# Tuning a minibinder against a RICIN domain

The target is a RICIN domain-containing protein from *Glycomyces xiaoerkulensis*.

Target sequence: VQQWELEDLGNGYHAIRNAYSGLCLDDYEWGTEDGAEVRQWTCNGNEVQQWEIVDAGGGYSNIVNRYSGLCL

Starting minibinder: SNKYRLFQFQVEVDGETVLLMPGIDLETGEPGELLFKRRSPSAVSPERILRAFARYIRARGYSEYADELERALDAGDHSRVFEVALRFAERVQ

In silico complex, binder last:
């Protein structure tokens, strides 16, 4: 099971860092590998590594990429 | 900055893979809100995702956790849902 650390950046967005590798959850190039839904990349502070927590109803949330908006 | 640890599970719902991420506040020890990462913010409800997660848990031999999760969902007890998901994540890491 992978573990990630969530860090509030103070601007409404978060960095999400892999606790083992130290790399950041990144959505710069949306991967289409079989079964792969998450990309790790060197932490660089760009919008592709910034995530918004958005209410999904019922007390749960979606995490939404600042750059892609999930709608790309 | 706040410190949270997120655990990651992949759950299949209607042919789509959803990341389900239970979390714990590392400073307080309290469960965090459940986070989902989807390819689309589709109409797949959080409840549907979590019932699929209960099936995932049961398939791995943790029927007691799956039963507890389903009971919390049936009762609409969101904080218990968060707690059960976190306890399962901590158990299997």
């Amino acid at each position: 099971v992978q573990q990630w650390e969530l860090e509030d950046l103070g601007n409404g967005y978060h960095a999400i860092r892999n606790a083992y590798s130290g790399l950041c959850l990144d959505d710069y190039e949306w991967g289409t590998e079989d079964g792969a839904e998450v990309r790790q990349w060197t932490c660089n502070g760009n919008e592709v590594q910034q995530w918004e927590i958005v209410d999904a109803g019922g007390g749960y949330s979606n995490i939404v990429n600042r750059y892609s908006g999930l709608c790309l | 900055s706040n410190k949270y640890r997120l655990f990651q599970f992949q759950v299949e719902v209607d042919g789509e893979t959803v990341l389900l991420m239970p979390g714990i506040d590392l400073e307080t020890g309290e469960p965090g809100e459940l986070l989902f990462k989807r390819r689309s913010p589709s109409a797949v409800s959080p409840e549907r995702i979590l019932r699929a997660f209960a099936r995932y848990i049961r398939a791995r031999g943790y029927s007691e956790y799956a039963d507890e999760l389903e009971r919390a969902l049936d009762a609409g007890d969101h904080s218990r849902v968060f707690e059960v998901a976190l306890r399962f994540a901590e158990r299997v890491q």

All structures and binding outcomes here were computed rather than measured.

## Step 1: Q10->S and L35->Y

Swapping Q10->S and L35->Y was expected to reduce affinity sharply. The binder's L35 had rested against the target's I53 and I63, while Q10 had no lasting contact. Tyrosine may be too bulky for that hydrophobic patch, but the variant could not be placed reliably, so the starting design remained the baseline.

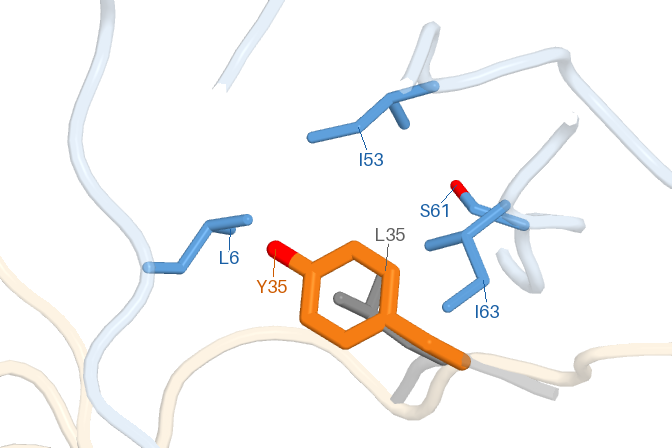
L35->Y near the target's I53, S61 and I63, with the old side chain gray, the new one orange and target residues blue. Throughout, dashed lines are the polar contacts of just the one model drawn; the text counts only contacts that most of the models share.

## Step 2: R5->F and F7->R

The predicted effect of R5->F with F7->R was strongly negative. In the binder's first strand, R5 had hydrogen-bonded to the target's Q3 and formed a salt bridge with its E5, while F7 lay against V1 and Q3. Phenylalanine's side chain can make neither polar interaction, though without a dependable model the cause stayed open.

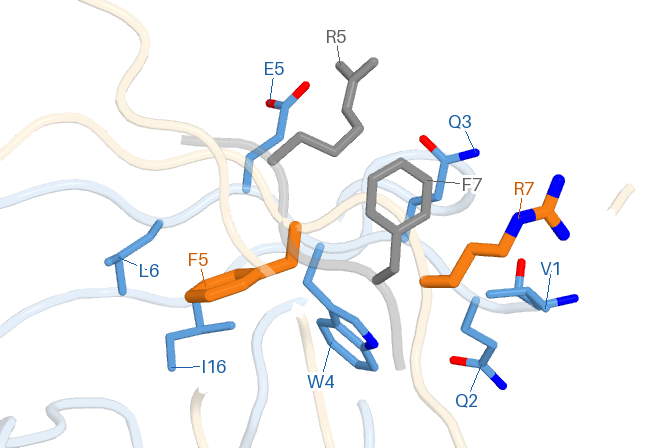
R5->F and F7->R overlaid on the earlier design's pose, beside the target's V1, Q3 and E5.

## Step 3: K37->R and L50->K

Together, K37->R and L50->K were expected to reduce affinity. The binder's K37 had lain along the target's W51, I63 and L70, and L50 had met its Y60 from the first helix. The new arrangement was uncertain, but a charge in place of leucine plausibly suited that aromatic ring poorly.

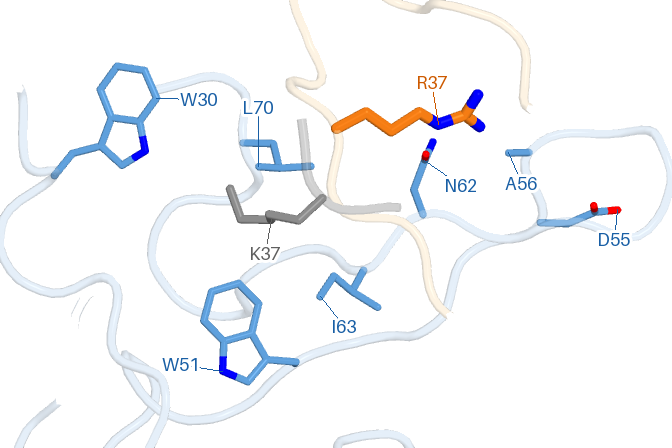
K37->R overlaid on the earlier design's pose, near the target's W51, I63 and L70.

## Step 4: F7->P and R39->K

With F7->P and R39->K, predicted affinity fell steeply. The binder's F7 had covered the target's V1 and Q3, and R39 had leaned on its W30. Proline lacks a backbone NH and may have distorted the first strand, although no trustworthy complex emerged to show it.

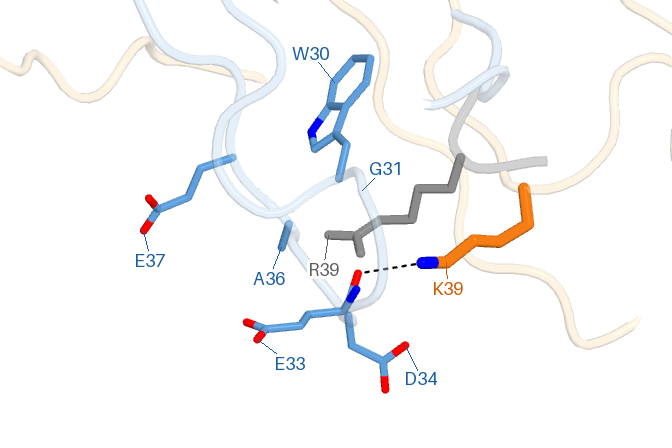
R39->K near the target's W30.

## Step 5: K3->S, L50->F, H78->N and Q93->S

Combining K3->S, L50->F, H78->N and Q93->S had a strongly negative predicted effect. The binder's L50 and H78 had both contacted the target's Y60, with H78 also hydrogen-bonding to the G58 backbone. Binder K3 had grazed the target's L6, and Q93 had bonded to its Q3. Disturbing the surroundings of Y60 is one possible cause, but the variant's placement was unresolved.

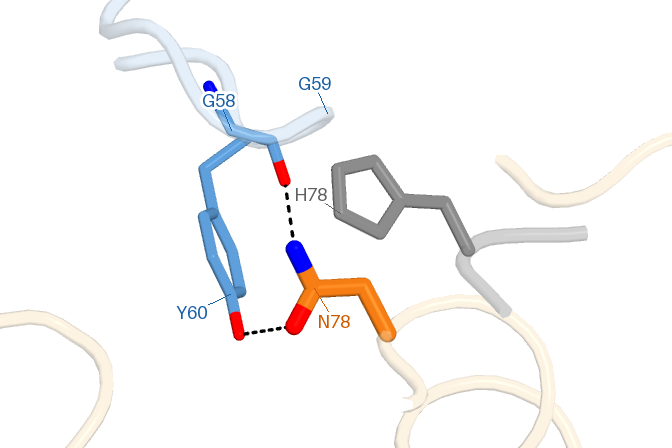
H78->N beside the target's G58, G59 and Y60.

## Step 6: N2->M and Q93->Y

N2->M and Q93->Y were expected to reduce affinity greatly. Near the binder's ends, N2 had only brushed the target's L6, E7 and D8, and Q93 had hydrogen-bonded to its Q3. No convincing pose resulted, and these modest old contacts do little to explain the drop.

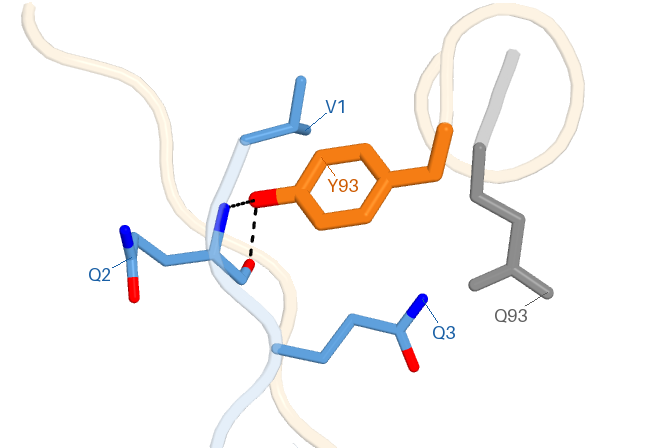
Q93->Y beside the target's V1, Q2 and Q3.

## Step 7: L6->N, F36->H, R39->H and P46->W

For L6->N, F36->H, R39->H and P46->W, the predicted effect was again strongly negative. The binder's L6 had paired its backbone with the target's W4, and F36 had done so with S61 and I63. Binder F36 and P46 had also touched the target's Y60, and R39 its W30. Making both strand residues more polar probably hurt packing, though the model was too uncertain to tell.

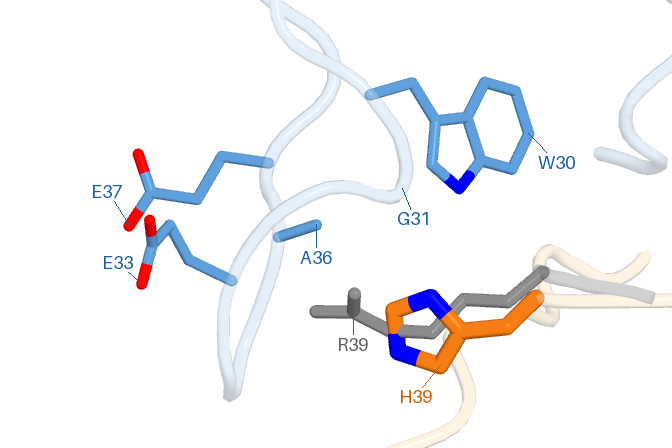
R39->H near the target's W30.

## Step 8: R38->Q and Q93->S

The pair R38->Q and Q93->S was expected to enhance affinity and became the baseline. Glutamine kept the binder loop's hydrogen bond to the target's N62, without arginine's charge. The shorter S93 gave up its bond to the target's Q3, while binder P41 gained contact with the target's V64. The loop may have settled more closely, but neither swap was tested alone.

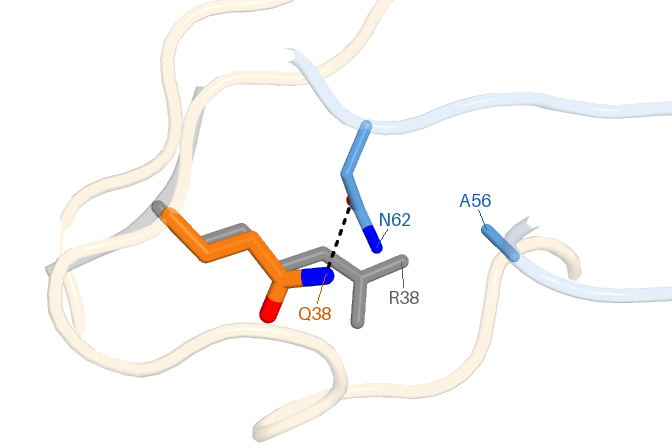
R38->Q near the target's A56 and N62.

## Step 9: Q8->D and V92->M

Q8->D with V92->M left predicted affinity about the same, and neither was kept. The binder's D8 preserved backbone pairing with the target's Q2 and the hydrogen bond to W4, adding a bond to the Q2 backbone. M92 made fuller contact with the target's V1, while binder R5 lost touch with its A19. Aspartate apparently could do glutamine's job here.

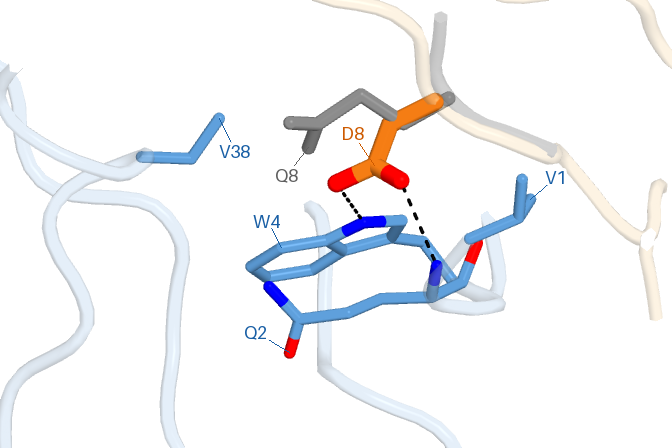
Q8->D among the target's V1, Q2, W4 and V38.

## Step 10: L35->I and Q38->R

Making L35->I and Q38->R was expected to reduce affinity substantially. The binder's L35 had sat against the target's I63, and Q38 had bonded to its N62. The variant could not be positioned with confidence. Since the starting design had accommodated R38, suspicion falls on isoleucine, whose branching near the backbone may fit poorly.

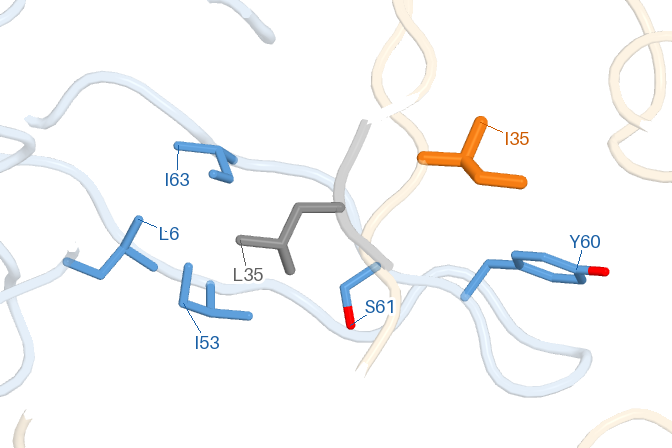
L35->I near the target's I53, S61 and I63.

## Step 11: Y4->I and F7->D

The predicted effect of Y4->I and F7->D was roughly neutral, so the baseline stood. The binder's I4 retained both backbone pairing and side-chain contact with the target's L6. D7 traded phenylalanine's packing for a hydrogen bond to the target's Q3. Elsewhere, binder Q8 and Q10 reached the target's V38 and A36, and K37 formed a salt bridge with its D27. Neither aromatic ring seemed essential.

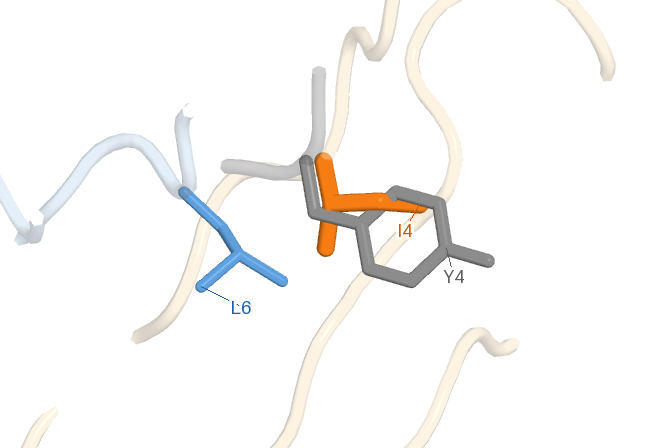
Y4->I beside the target's L6.

## Step 12: L26->M, V44->L, R55->E and A59->R

L26->M, V44->L, R55->E and A59->R were together expected to enhance affinity, and all were carried forward. These binder positions, in loops and the first helix, had no persistent target contact before or after. The contacts therefore don't explain the gain.

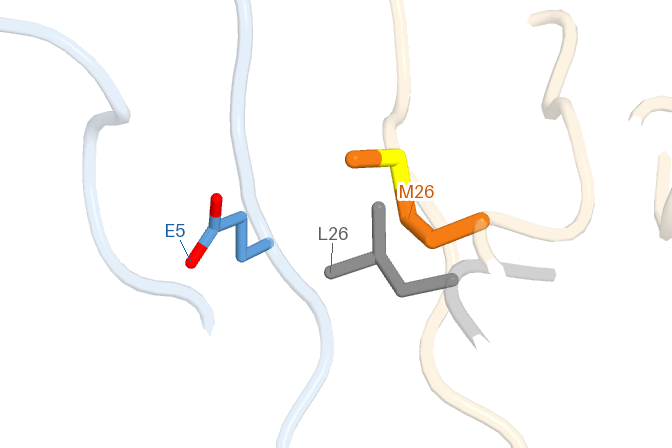
L26->M with the target's E5.

## Step 13: M21->V and H78->E

Predicted affinity dropped heavily with M21->V and H78->E. The binder's M21 had touched the target's W4, while H78 had nestled against G58 and Y60 and hydrogen-bonded to the latter. Valine has less reach, and glutamate replaces a ring with a negative charge. Either could matter, as no reliable structure was obtained.

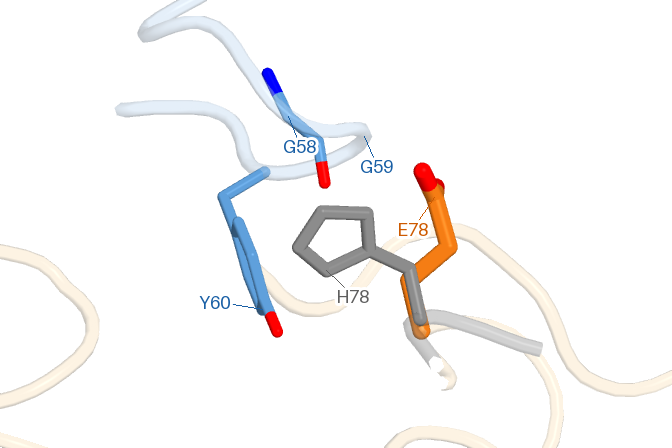
H78->E beside the target's G58, G59 and Y60.

## Step 14: K3->N and F82->H

K3->N with F82->H had a positive predicted effect and set a new baseline. The binder's N3 skimmed the target's L6, just as lysine had. H82 gave up phenylalanine's contacts with the target's G59 and Y60, and binder R39 lost contact with its D34. However, binder L34 gained a backbone hydrogen bond to the target's G59. The smaller ring may have made room for that pairing.

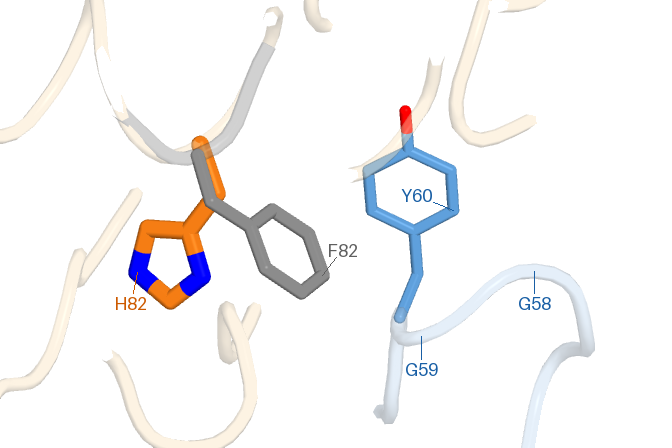
F82->H near the target's G58, G59 and Y60.

## Step 15: N3->R and R5->W

Introducing N3->R and R5->W was expected to enhance affinity, and both joined the baseline. The binder's R3 took over the salt bridge to the target's E5. W5 still hydrogen-bonded to the target's Q3 and spread across Q3, E5 and A19. Binder N2 also gained backbone pairing with the target's D8, and M26 reached its E5.

The swaps seem complementary, with one supplying charge and the other a broad surface. Unlike the phenylalanine in step 2, tryptophan also has an NH to donate.

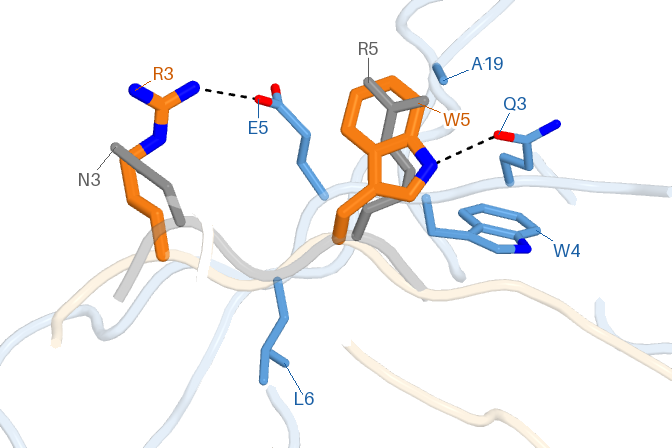
R5->W and N3->R near the target's Q3, E5 and A19.

## Step 16: L35->S, K37->R, V81->A and V92->L

The set L35->S, K37->R, V81->A and V92->L was expected to reduce affinity markedly. The binder's S35 still met the target's I63. R37 left I63, kept W51, and gained contact with W30 and a salt bridge to D27. Binder A81 and L92 made only glancing contact with the target's Y60 and V1, respectively. Thinner hydrophobic packing probably outweighed the new charge pair.

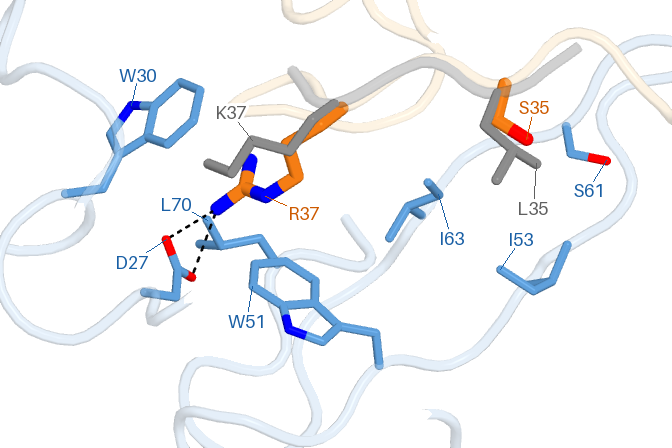
K37->R and L35->S near the target's D27, W30, W51 and I63.

## Step 17: L6->V, L19->Y, K37->D and P46->A

For L6->V, L19->Y, K37->D and P46->A, the predicted effect was strongly negative. The binder's V6 and A46 kept their predecessors' contacts, while Y19 lost a faint one with the target's V38. D37 left the target's W51 and I63 for its L72.

Binder L34 and F36 lost backbone bonds to the target's G59 and I63, and Y4 lost its packing against the target's L6. New contacts from binder L35 and H78 apparently could not offset the frayed pairing.

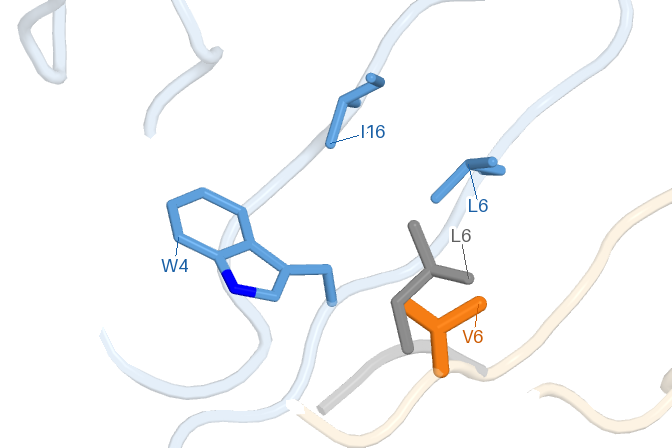
L6->V near the target's W4, L6 and I16.

## Step 18: Y4->I and Q8->V

Y4->I and Q8->V were expected to reduce affinity considerably. The binder's I4 held its contacts with the target's L6. V8 touched the target's W4 but lost the hydrogen bond to it, along with backbone pairing to Q2. Backbone bonds from binder N2 to target D8 and from binder L34 to target G59 also vanished. Since Y4->I was tolerated in step 11, valine is the likelier cause.

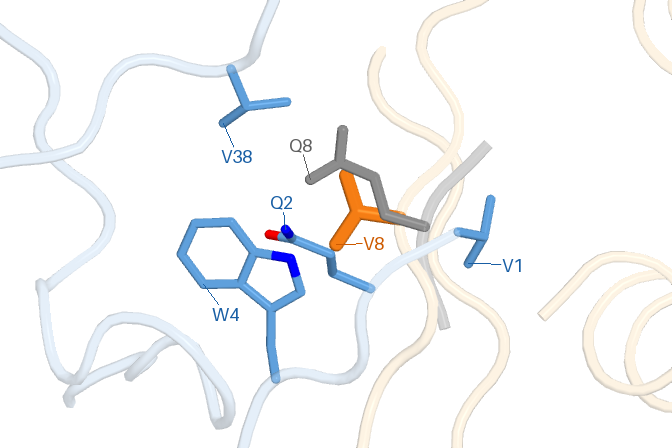
Q8->V among the target's V1, Q2, W4 and V38.

## What this target wants

The best design came from step 15, with a confidently modelled interface and much higher predicted affinity than the start. It carried K3->R, R5->W, L26->M, R38->Q, V44->L, R55->E, A59->R, F82->H and Q93->S.

Final minibinder: SNRYWLFQFQVEVDGETVLLMPGIDMETGEPGELLFKQRSPSALSPERILRAFAEYIRRRGYSEYADELERALDAGDHSRVHEVALRFAERVS

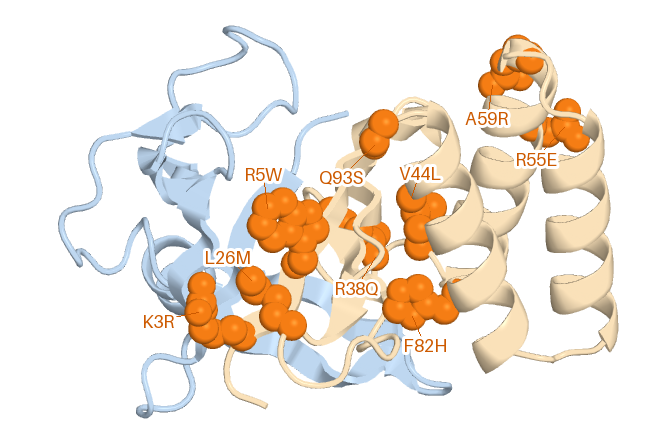
The final complex, with the target pale blue, the binder pale orange and side chains that differ from the start as orange spheres.

The predictions favor a binder that pairs its backbone with the target in two places. Binder positions 2, 4, 6 and 8 run along the target's D8, L6, W4 and Q2, while positions 34 and 36 pair with its G59, S61 and I63.

Along the first stretch, they favor arginine at 3 for the target's E5, tryptophan at 5, hydrophobic side chains at 4 and 6, and a hydrogen-bonding residue such as glutamine or aspartate at 8. Along the second, they favor leucine at 35 and lysine at 37 against the target's I63, with glutamine at 38 for its N62. The target's Y60 is best left surrounded by the binder's L34, F36, P46, L50, H78 and V81, with histidine at 82 nearby.

The predictions argue against proline in the first strand, valine at 8, and replacing L35, K37, L50 or H78. Because the swaps came in groups, each of these preferences remains an inference.